Student: This site on the protein component of bacterial ribonuclease P mixes hydrophobic side chains, exposed backbone and charges of both signs. How does a nanobody satisfy them all?

The target sequence is: MLAKDIKLSRKDNIREIIEKGTEIRSSYFVIKISPSDSDHTKFAVVVSSKISKKAVERNKLRRRIYEIIRLNLNKFSIEPAEKIVILTRSRAISASYKTLENELIKIL

The starting nanobody is: EVQLVESGGGLVQAGGSLGLSCSASGLTLRIKVMGWYRQAPGKQREFVARIRRQGVIKYADTVKGRFTISRDNAKNTVYLQMNSLKPEDTAVYYCSSELGLGLKYWGQGTLVTVSS

In silico complex, binder last:
């Protein structure tokens, strides 16, 4: 059960967003953005196995990034709605919460 | 703070074209998104188009294929080329900018009147 409807679903063609979306690259993330017809912006967070072979670590980072997104929605420039895929880069695993938060606020 | 000045509004015949521009000043390096909204008399302000600094564009369905948004990041200026204008496009057009952190700035608006 989702506490808030901020996550992209299978209906949103996440692969197509990754392949065709407009790219914003930073030290911690590669972000892919496509337009959306929905009533609000939705996100997917992808943590590659190349960043960590331990699923527990990848899931922890993924949950942290979603928490950052949820707590900072009102600081992002995401209206009207977009579909956003956040791909983590290797530096993200060792970055502090505050560093990742600041980077996402700067980008989004 | 950001200040926005629109220009280019006026009277145009249905089927015609008109170009709007909006220049930003102030904290322009922090501007993430620029856009256009419009408000017809007695109606709510509605979204027209937006463009991110990185070039991601969105249009309202009612203007797709007729309007083109562009931006010159070096000049901190956003443009709206309006073609195939209809009387229902008549409105005050407002420029917007978003810096993030909930900071959104508006211009004072420029009137576009499309006569039949």
């Amino acid at each position: 059960m989702l506490a808030k409807d901020i996550k992209l679903s299978r209906k949103d063609n996440i692969r197509e967003i990754i392949e065709k979306g407009t790219e914003i690259r930073s030290s911690y993330f590669v972000i892919k953005i496509s337009p959306s017809d929905s009533d609000h912006t939705k996100f997917a967070v992808v943590v590659s196995s190349k960043i960590s072979k331990k699923a527990v670590e990848r899931n922890k980072l993924r949950r942290r990034i979603y928490e950052i997104i949820r707590l900072n929605l009102n600081k992002f420039s995401i209206e009207p709605a977009e579909k956003i895929v956040i791909l983590t880069r290797s530096r993200a695993i060792s970055a502090s919460y505050k560093t990742l938060e600041n980077e996402l606020i700067k980008i989004l | 703070e950001v200040q926005l000045v629109e220009s280019g509004g006026g009277l145009v015949q249905a089927g015609g074209s008109l170009g709007l521009s909006c220049s930003a000043s102030g904290l322009t390096l922090r501007i993430k998104v620029m856009g256009w909204y419009r408000q017809a008399p007695g109606k709510q302000r509605e979204f027209v188009a937006r463009i991110r600094r990185q070039g991601v564009i969105k249009y309202a369905d009612t203007v797709k294929g007729r309007f083109t948004i562009s931006r010159d990041n070096a000049k901190n200026t956003v443009y709206l080329q309006m073609n195939s204008l209809k009387p229902e496009d008549t409105a005050v057009y407002y420029c917007s900018s978003e810096l993030g952190l909930g900071l959104k700035y508006w211009g004072q608006g420029t009137l576009v009147t499309v006569s039949s």

Tutor: We can compare each design with the parent sequence, the best one so far. All structures and outcomes here are computed, and none is measured. Numbering runs sequentially along each chain, without an antibody scheme.

Student: The binder's Gly100, in CDR3, grazes target Lys75 and Ser77. Does Gly100→Ile improve recognition?

Tutor: Yes, predicted recognition improves, and this becomes the parent sequence. Ile100 only brushes target Ile105, but the backbone hydrogen bond to target Lys75 shifts from binder Leu101 to Gly102, and binder Lys32 gains one there too. Replacing flexible glycine may settle the loop into a better shape.

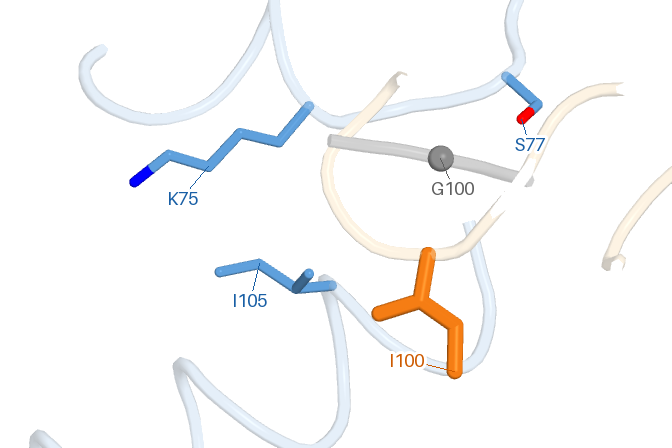
Gly100→Ile is shown near target Lys75, Ser77 and Ile105, with the old side chain gray, the new one orange and target residues blue. Here and below, any dashes link polar atoms that lie close in one sampled model; the text goes by what most predictions agree on, which may be fewer bonds.

Student: Arg50, in CDR2, hydrogen-bonds to the backbone of target Ser77 and forms a salt bridge with target Glu82. Is the binder worse after Arg50→Asn?

Tutor: Yes, it is predicted to bind far worse, with no reliable placement on the target. Asparagine is neutral and probably too short to reach those partners.

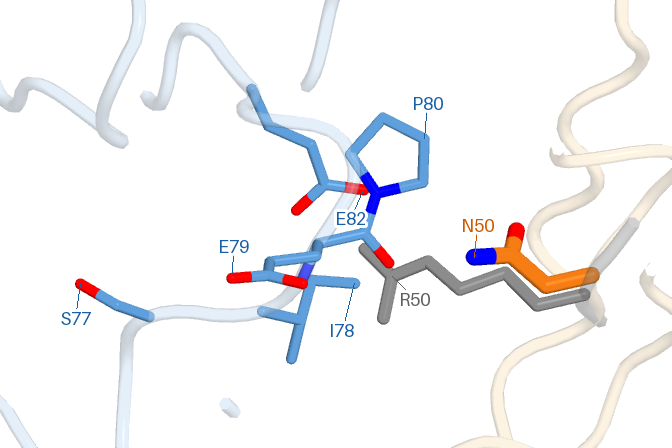
Arg50→Asn is shown beside target Ser77, Glu79 and Glu82.

Student: Lys32, in CDR1, hydrogen-bonds to the backbone of target Lys75 and Ile105 and lies against Leu108. Would you keep Lys32→Ser or drop it?

Tutor: Drop it; predicted binding suffers greatly, and the docking becomes uncertain. Lysine's amine can link separate backbone carbonyls, a span that serine presumably cannot cover.

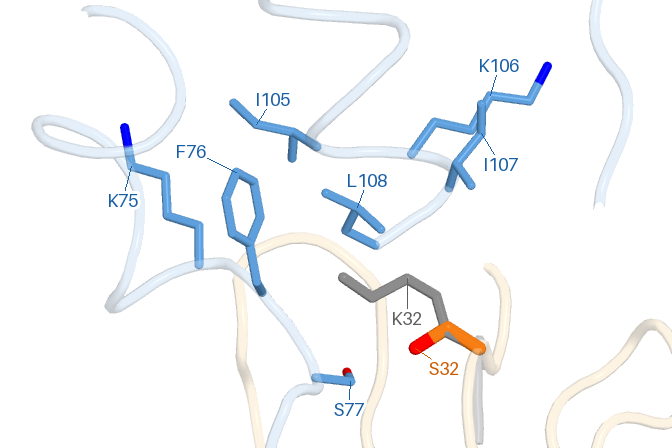
Lys32→Ser is overlaid on the earlier pose, near target Lys75, Ile105 and Leu108.

Student: Besides Lys32, the binder has Gln54 in CDR2 against target Ile24, and Leu101 in CDR3 grazing target Asn74, Lys75 and Ile105. Do Lys32→Phe, Gln54→Val and Leu101→Trp together improve recognition?

Tutor: No, predicted recognition worsens sharply, and no convincing complex emerges. Phenylalanine cannot donate lysine's hydrogen bonds, which may matter, but these replacements cannot be judged separately.

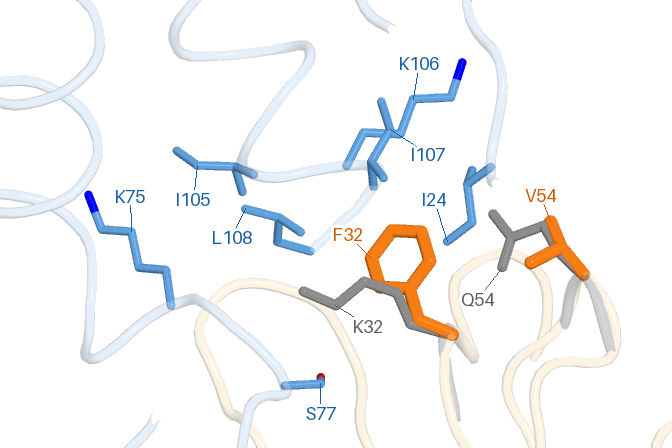
Lys32→Phe and Gln54→Val are overlaid on the earlier pose, near target Ile24, Lys75 and Ile105.

Student: Is the binder worse with just Gln54→Leu, at that contact with target Ile24?

Tutor: Yes, far worse in the prediction, with no dependable binding mode. Leucine looks a natural partner for isoleucine, so the contacts don't explain this.

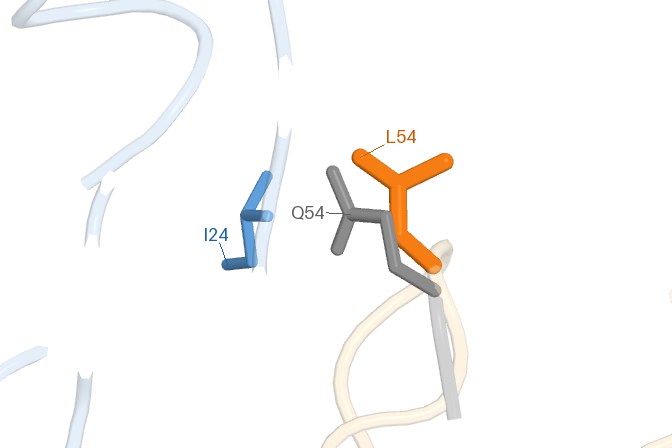
Gln54→Leu is shown next to target Ile24.

Student: Val33, in CDR1, skims target Ser77. In CDR2, Val56 rests on target Thr22 and Ile24, while Lys58 rests on target Pro80 and hydrogen-bonds to the Ala81 backbone. Keep or drop Val33→Ile, Val56→Lys and Lys58→Ile together?

Tutor: Drop them; modelled binding falls steeply and the orientation is unresolved. A charge at 56 could suit its largely nonpolar contact poorly, though no replacement is isolated here.

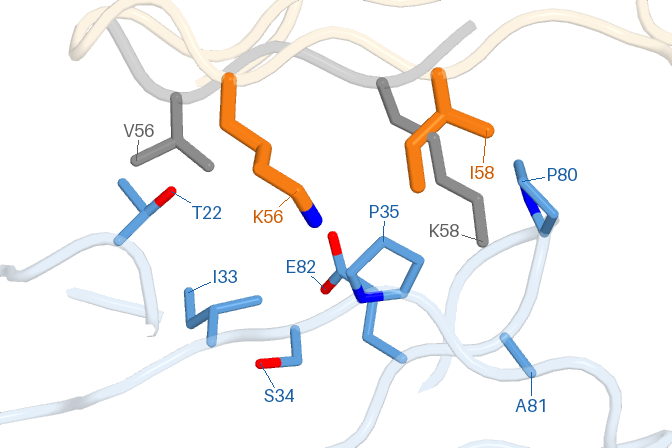
Val56→Lys and Lys58→Ile are shown with target Thr22, Pro80 and Ala81.

Student: Does Leu101→Met improve recognition, where the binder's leucine lightly touches target Asn74, Lys75 and Ile105?

Tutor: No; predicted recognition is about the same, so the parent sequence stays. Methionine sits more closely against target Lys75 and Ile105, but a similar hydrophobic side chain apparently adds little.

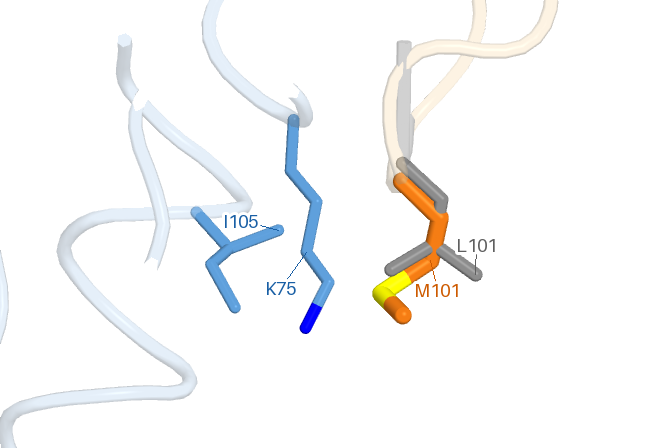
Leu101→Met is shown beside target Lys75 and Ile105.

Student: Is the binder worse after Arg50→Thr, at the residue that engages target Ser77 and Glu82?

Tutor: Yes, it is expected to bind much worse and finds no clear position. Threonine has a hydroxyl, but probably lacks the reach and charge needed here.

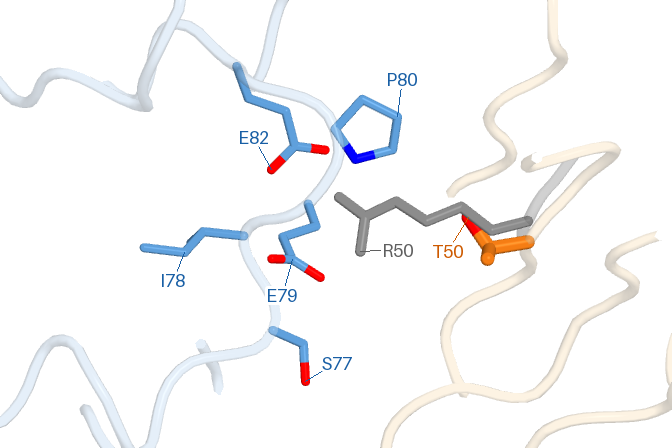
Arg50→Thr is shown near target Ser77, Pro80 and Glu82.

Student: Would you keep Lys32→Glu, Val56→Ala and Leu101→Tyr together? The old residues respectively bond to target backbone at Lys75 and Ile105, cover Thr22 and Ile24, and graze the Lys75 region.

Tutor: Drop them; computed binding is far poorer, without a trustworthy arrangement. Glutamate would put negative charge near carbonyl oxygens, and alanine offers less packing surface, but the blame cannot be divided.

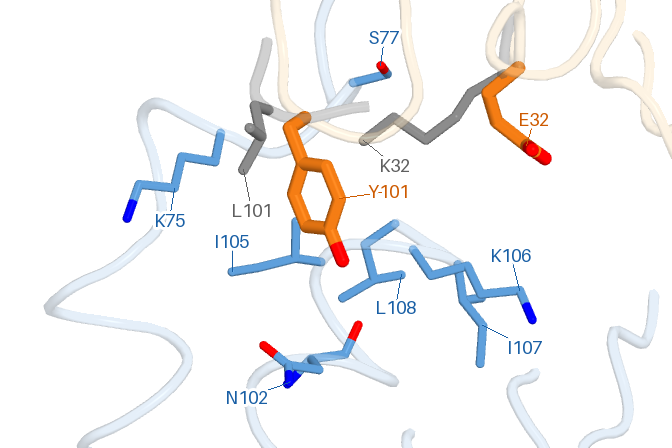
Lys32→Glu and Leu101→Tyr are overlaid on the earlier pose, near target Lys75, Ile105 and Leu108.

Student: Does Arg50→Gln improve recognition around arginine's partners, target Ser77 and Glu82?

Tutor: No, predicted recognition is much worse, and the complex is ill defined. Glutamine is longer than asparagine and can donate hydrogen bonds, which suggests that a neutral donor is insufficient.

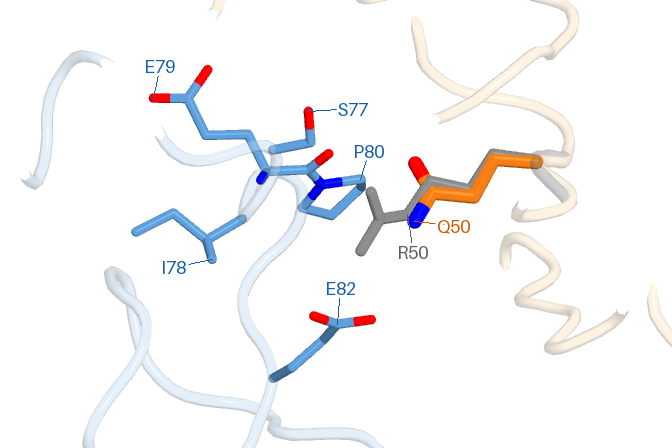
Arg50→Gln is overlaid on the earlier pose, near target Ser77 and Glu82.

Student: Is the binder worse with Arg50→Ser facing those same target residues?

Tutor: Yes, it is modelled as far worse, again without a credible fit. Small size seems no help when target backbone and an acidic side chain need a partner.

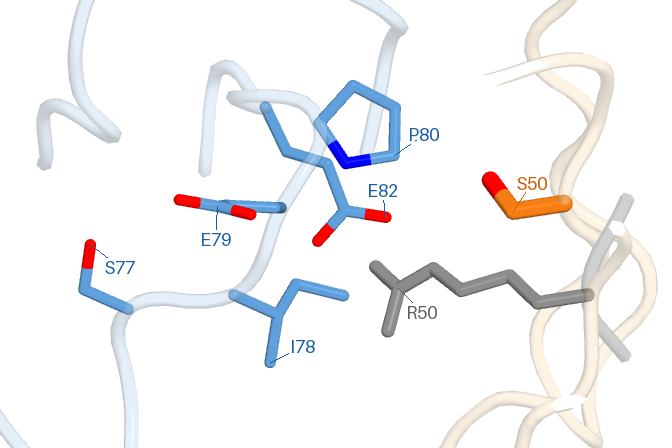
Arg50→Ser is shown near target Ser77, Glu79 and Glu82.

Student: And Arg50→Lys, again at the contact with target Ser77 and Glu82: keep or drop?

Tutor: Keep it; predicted binding improves, giving a new parent sequence. Lys50 hydrogen-bonds to target Ser77 and to the backbone of both Ser77 and Glu79, though it lacks the Glu82 salt bridge. Binder Lys58 now leans on target Glu82, while the hydrogen bonds from Lys58 to target Ala81 and from binder Gly102 to target Lys75 disappear. Position 50 seems to need a long, positive side chain, and lysine's compact tip may fit this loop better.

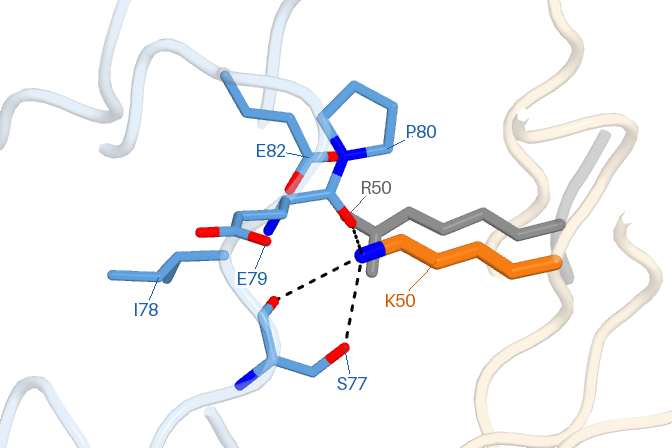
Arg50→Lys is shown with target Ser77, Glu79 and Glu82.

Student: Gly102, in CDR3, makes slight contact with target Asn74 and Lys75. Does Gly102→Pro improve recognition?

Tutor: No, predicted recognition worsens. Proline makes no lasting contact with the target, and its ring may force the loop into a less suitable shape.

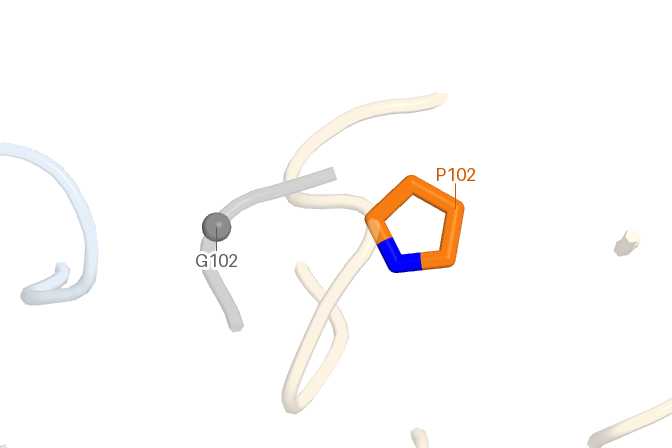
Gly102→Pro is shown with the old binder laid onto the new pose and no target residue close enough to draw.

Student: The binder's Lys58 lies against target Pro80 and Glu82. Is it worse after Lys58→Leu?

Tutor: No, it is predicted to bind better, and this is carried forward. Leucine keeps both contacts and adds target Pro35, while binder Lys50 gains a salt bridge with target Glu82. The proline rings probably favor a nonpolar neighbor, and removing a nearby positive charge may help Lys50 pair with the acid.

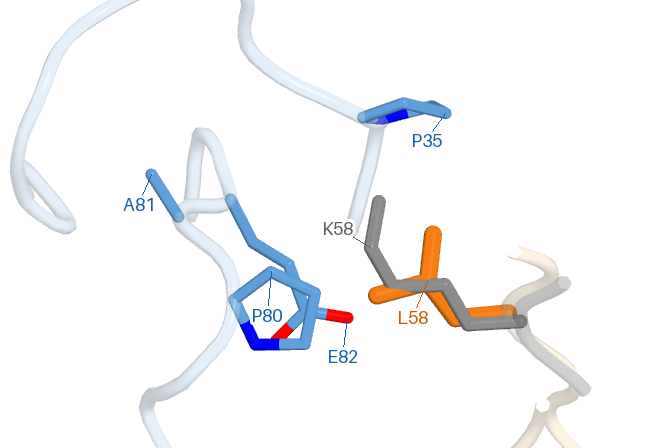
Lys58→Leu is shown against target Pro35, Pro80 and Glu82.

Student: Arg30, in CDR1, has no persistent target contact. In CDR3, Glu98 touches and hydrogen-bonds to target Ser77, and Leu101 rests on target Lys75. Keep or drop Arg30→Ser, Glu98→Leu and Leu101→Glu together?

Tutor: Keep them; modelled binding improves, and they all enter the parent sequence. Ser30 stays clear of the target, Leu98 lies against target Ser77 without the hydrogen bond, and Glu101 forms a salt bridge with target Lys75. That charge pair is a plausible contributor, but the gain belongs to the group.

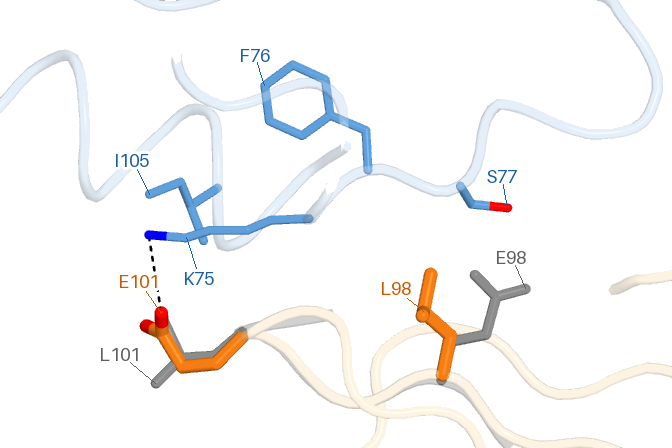
Glu98→Leu and Leu101→Glu are shown with target Lys75, Ser77 and Ile105.

Student: The binder's Leu58 covers target Pro35, Pro80 and Glu82. Does Leu58→Lys improve recognition in this setting?

Tutor: No, predicted recognition worsens, so leucine stays. Lysine retains only target Pro80, and binder Ile100 loses its packing against target Ile105. This supports the inference that the proline patch prefers a hydrophobic partner, despite the acid nearby.

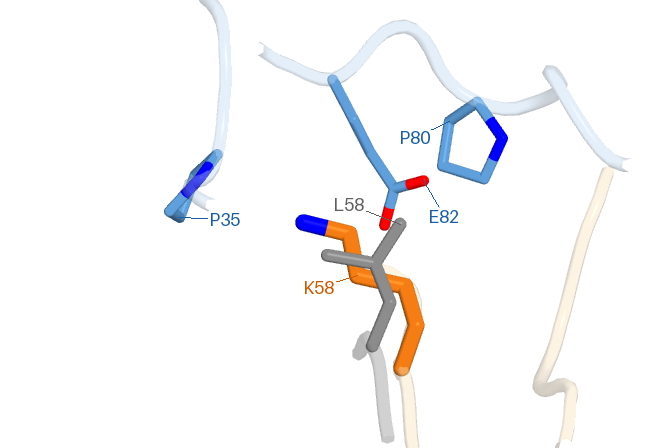
Leu58→Lys is shown beside target Pro35, Pro80 and Glu82.

Student: Which design is best overall?

Tutor: The one carrying Arg30→Ser, Arg50→Lys, Lys58→Leu, Glu98→Leu, Gly100→Ile and Leu101→Glu. It is predicted to bind far better than the start, with a confidently modelled interface.

Its sequence is: EVQLVESGGGLVQAGGSLGLSCSASGLTLSIKVMGWYRQAPGKQREFVAKIRRQGVILYADTVKGRFTISRDNAKNTVYLQMNSLKPEDTAVYYCSSLLIEGLKYWGQGTLVTVSS

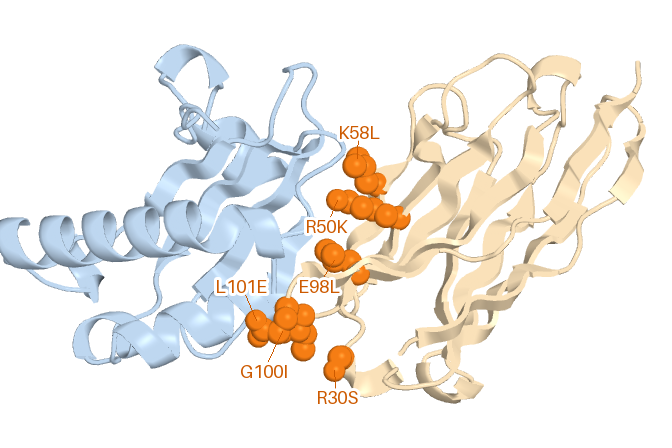
The final complex shows the target in pale blue and the binder in pale orange, with side chains that differ from the start as orange spheres.

Student: So what does this target want from a binder?

Tutor: The predictions favor long, positive side chains that reach target backbone and acid: Lys32 at the target's Lys75 and Ile105 backbone, and Lys50 at its Ser77 and Glu82. Binder Arg52, never varied, also pairs with target Glu82 and bonds to backbone at Ser77, Ile107 and Leu108.

Around these, they favor nonpolar packing, with Leu58 on target Pro35 and Pro80, and Ile100 on target Ile105 and Lys106. The best design also keeps Phe47 on target Pro80, Gln54 on target Ile24, and Val56 on target Thr22 and Ile24. Leu98 at target Ser77 and Glu101 opposite target Lys75 are supported only as part of a group.

They argue against neutral polar residues at binder position 50, serine at 32, leucine at 54, lysine at 58 and proline at 102.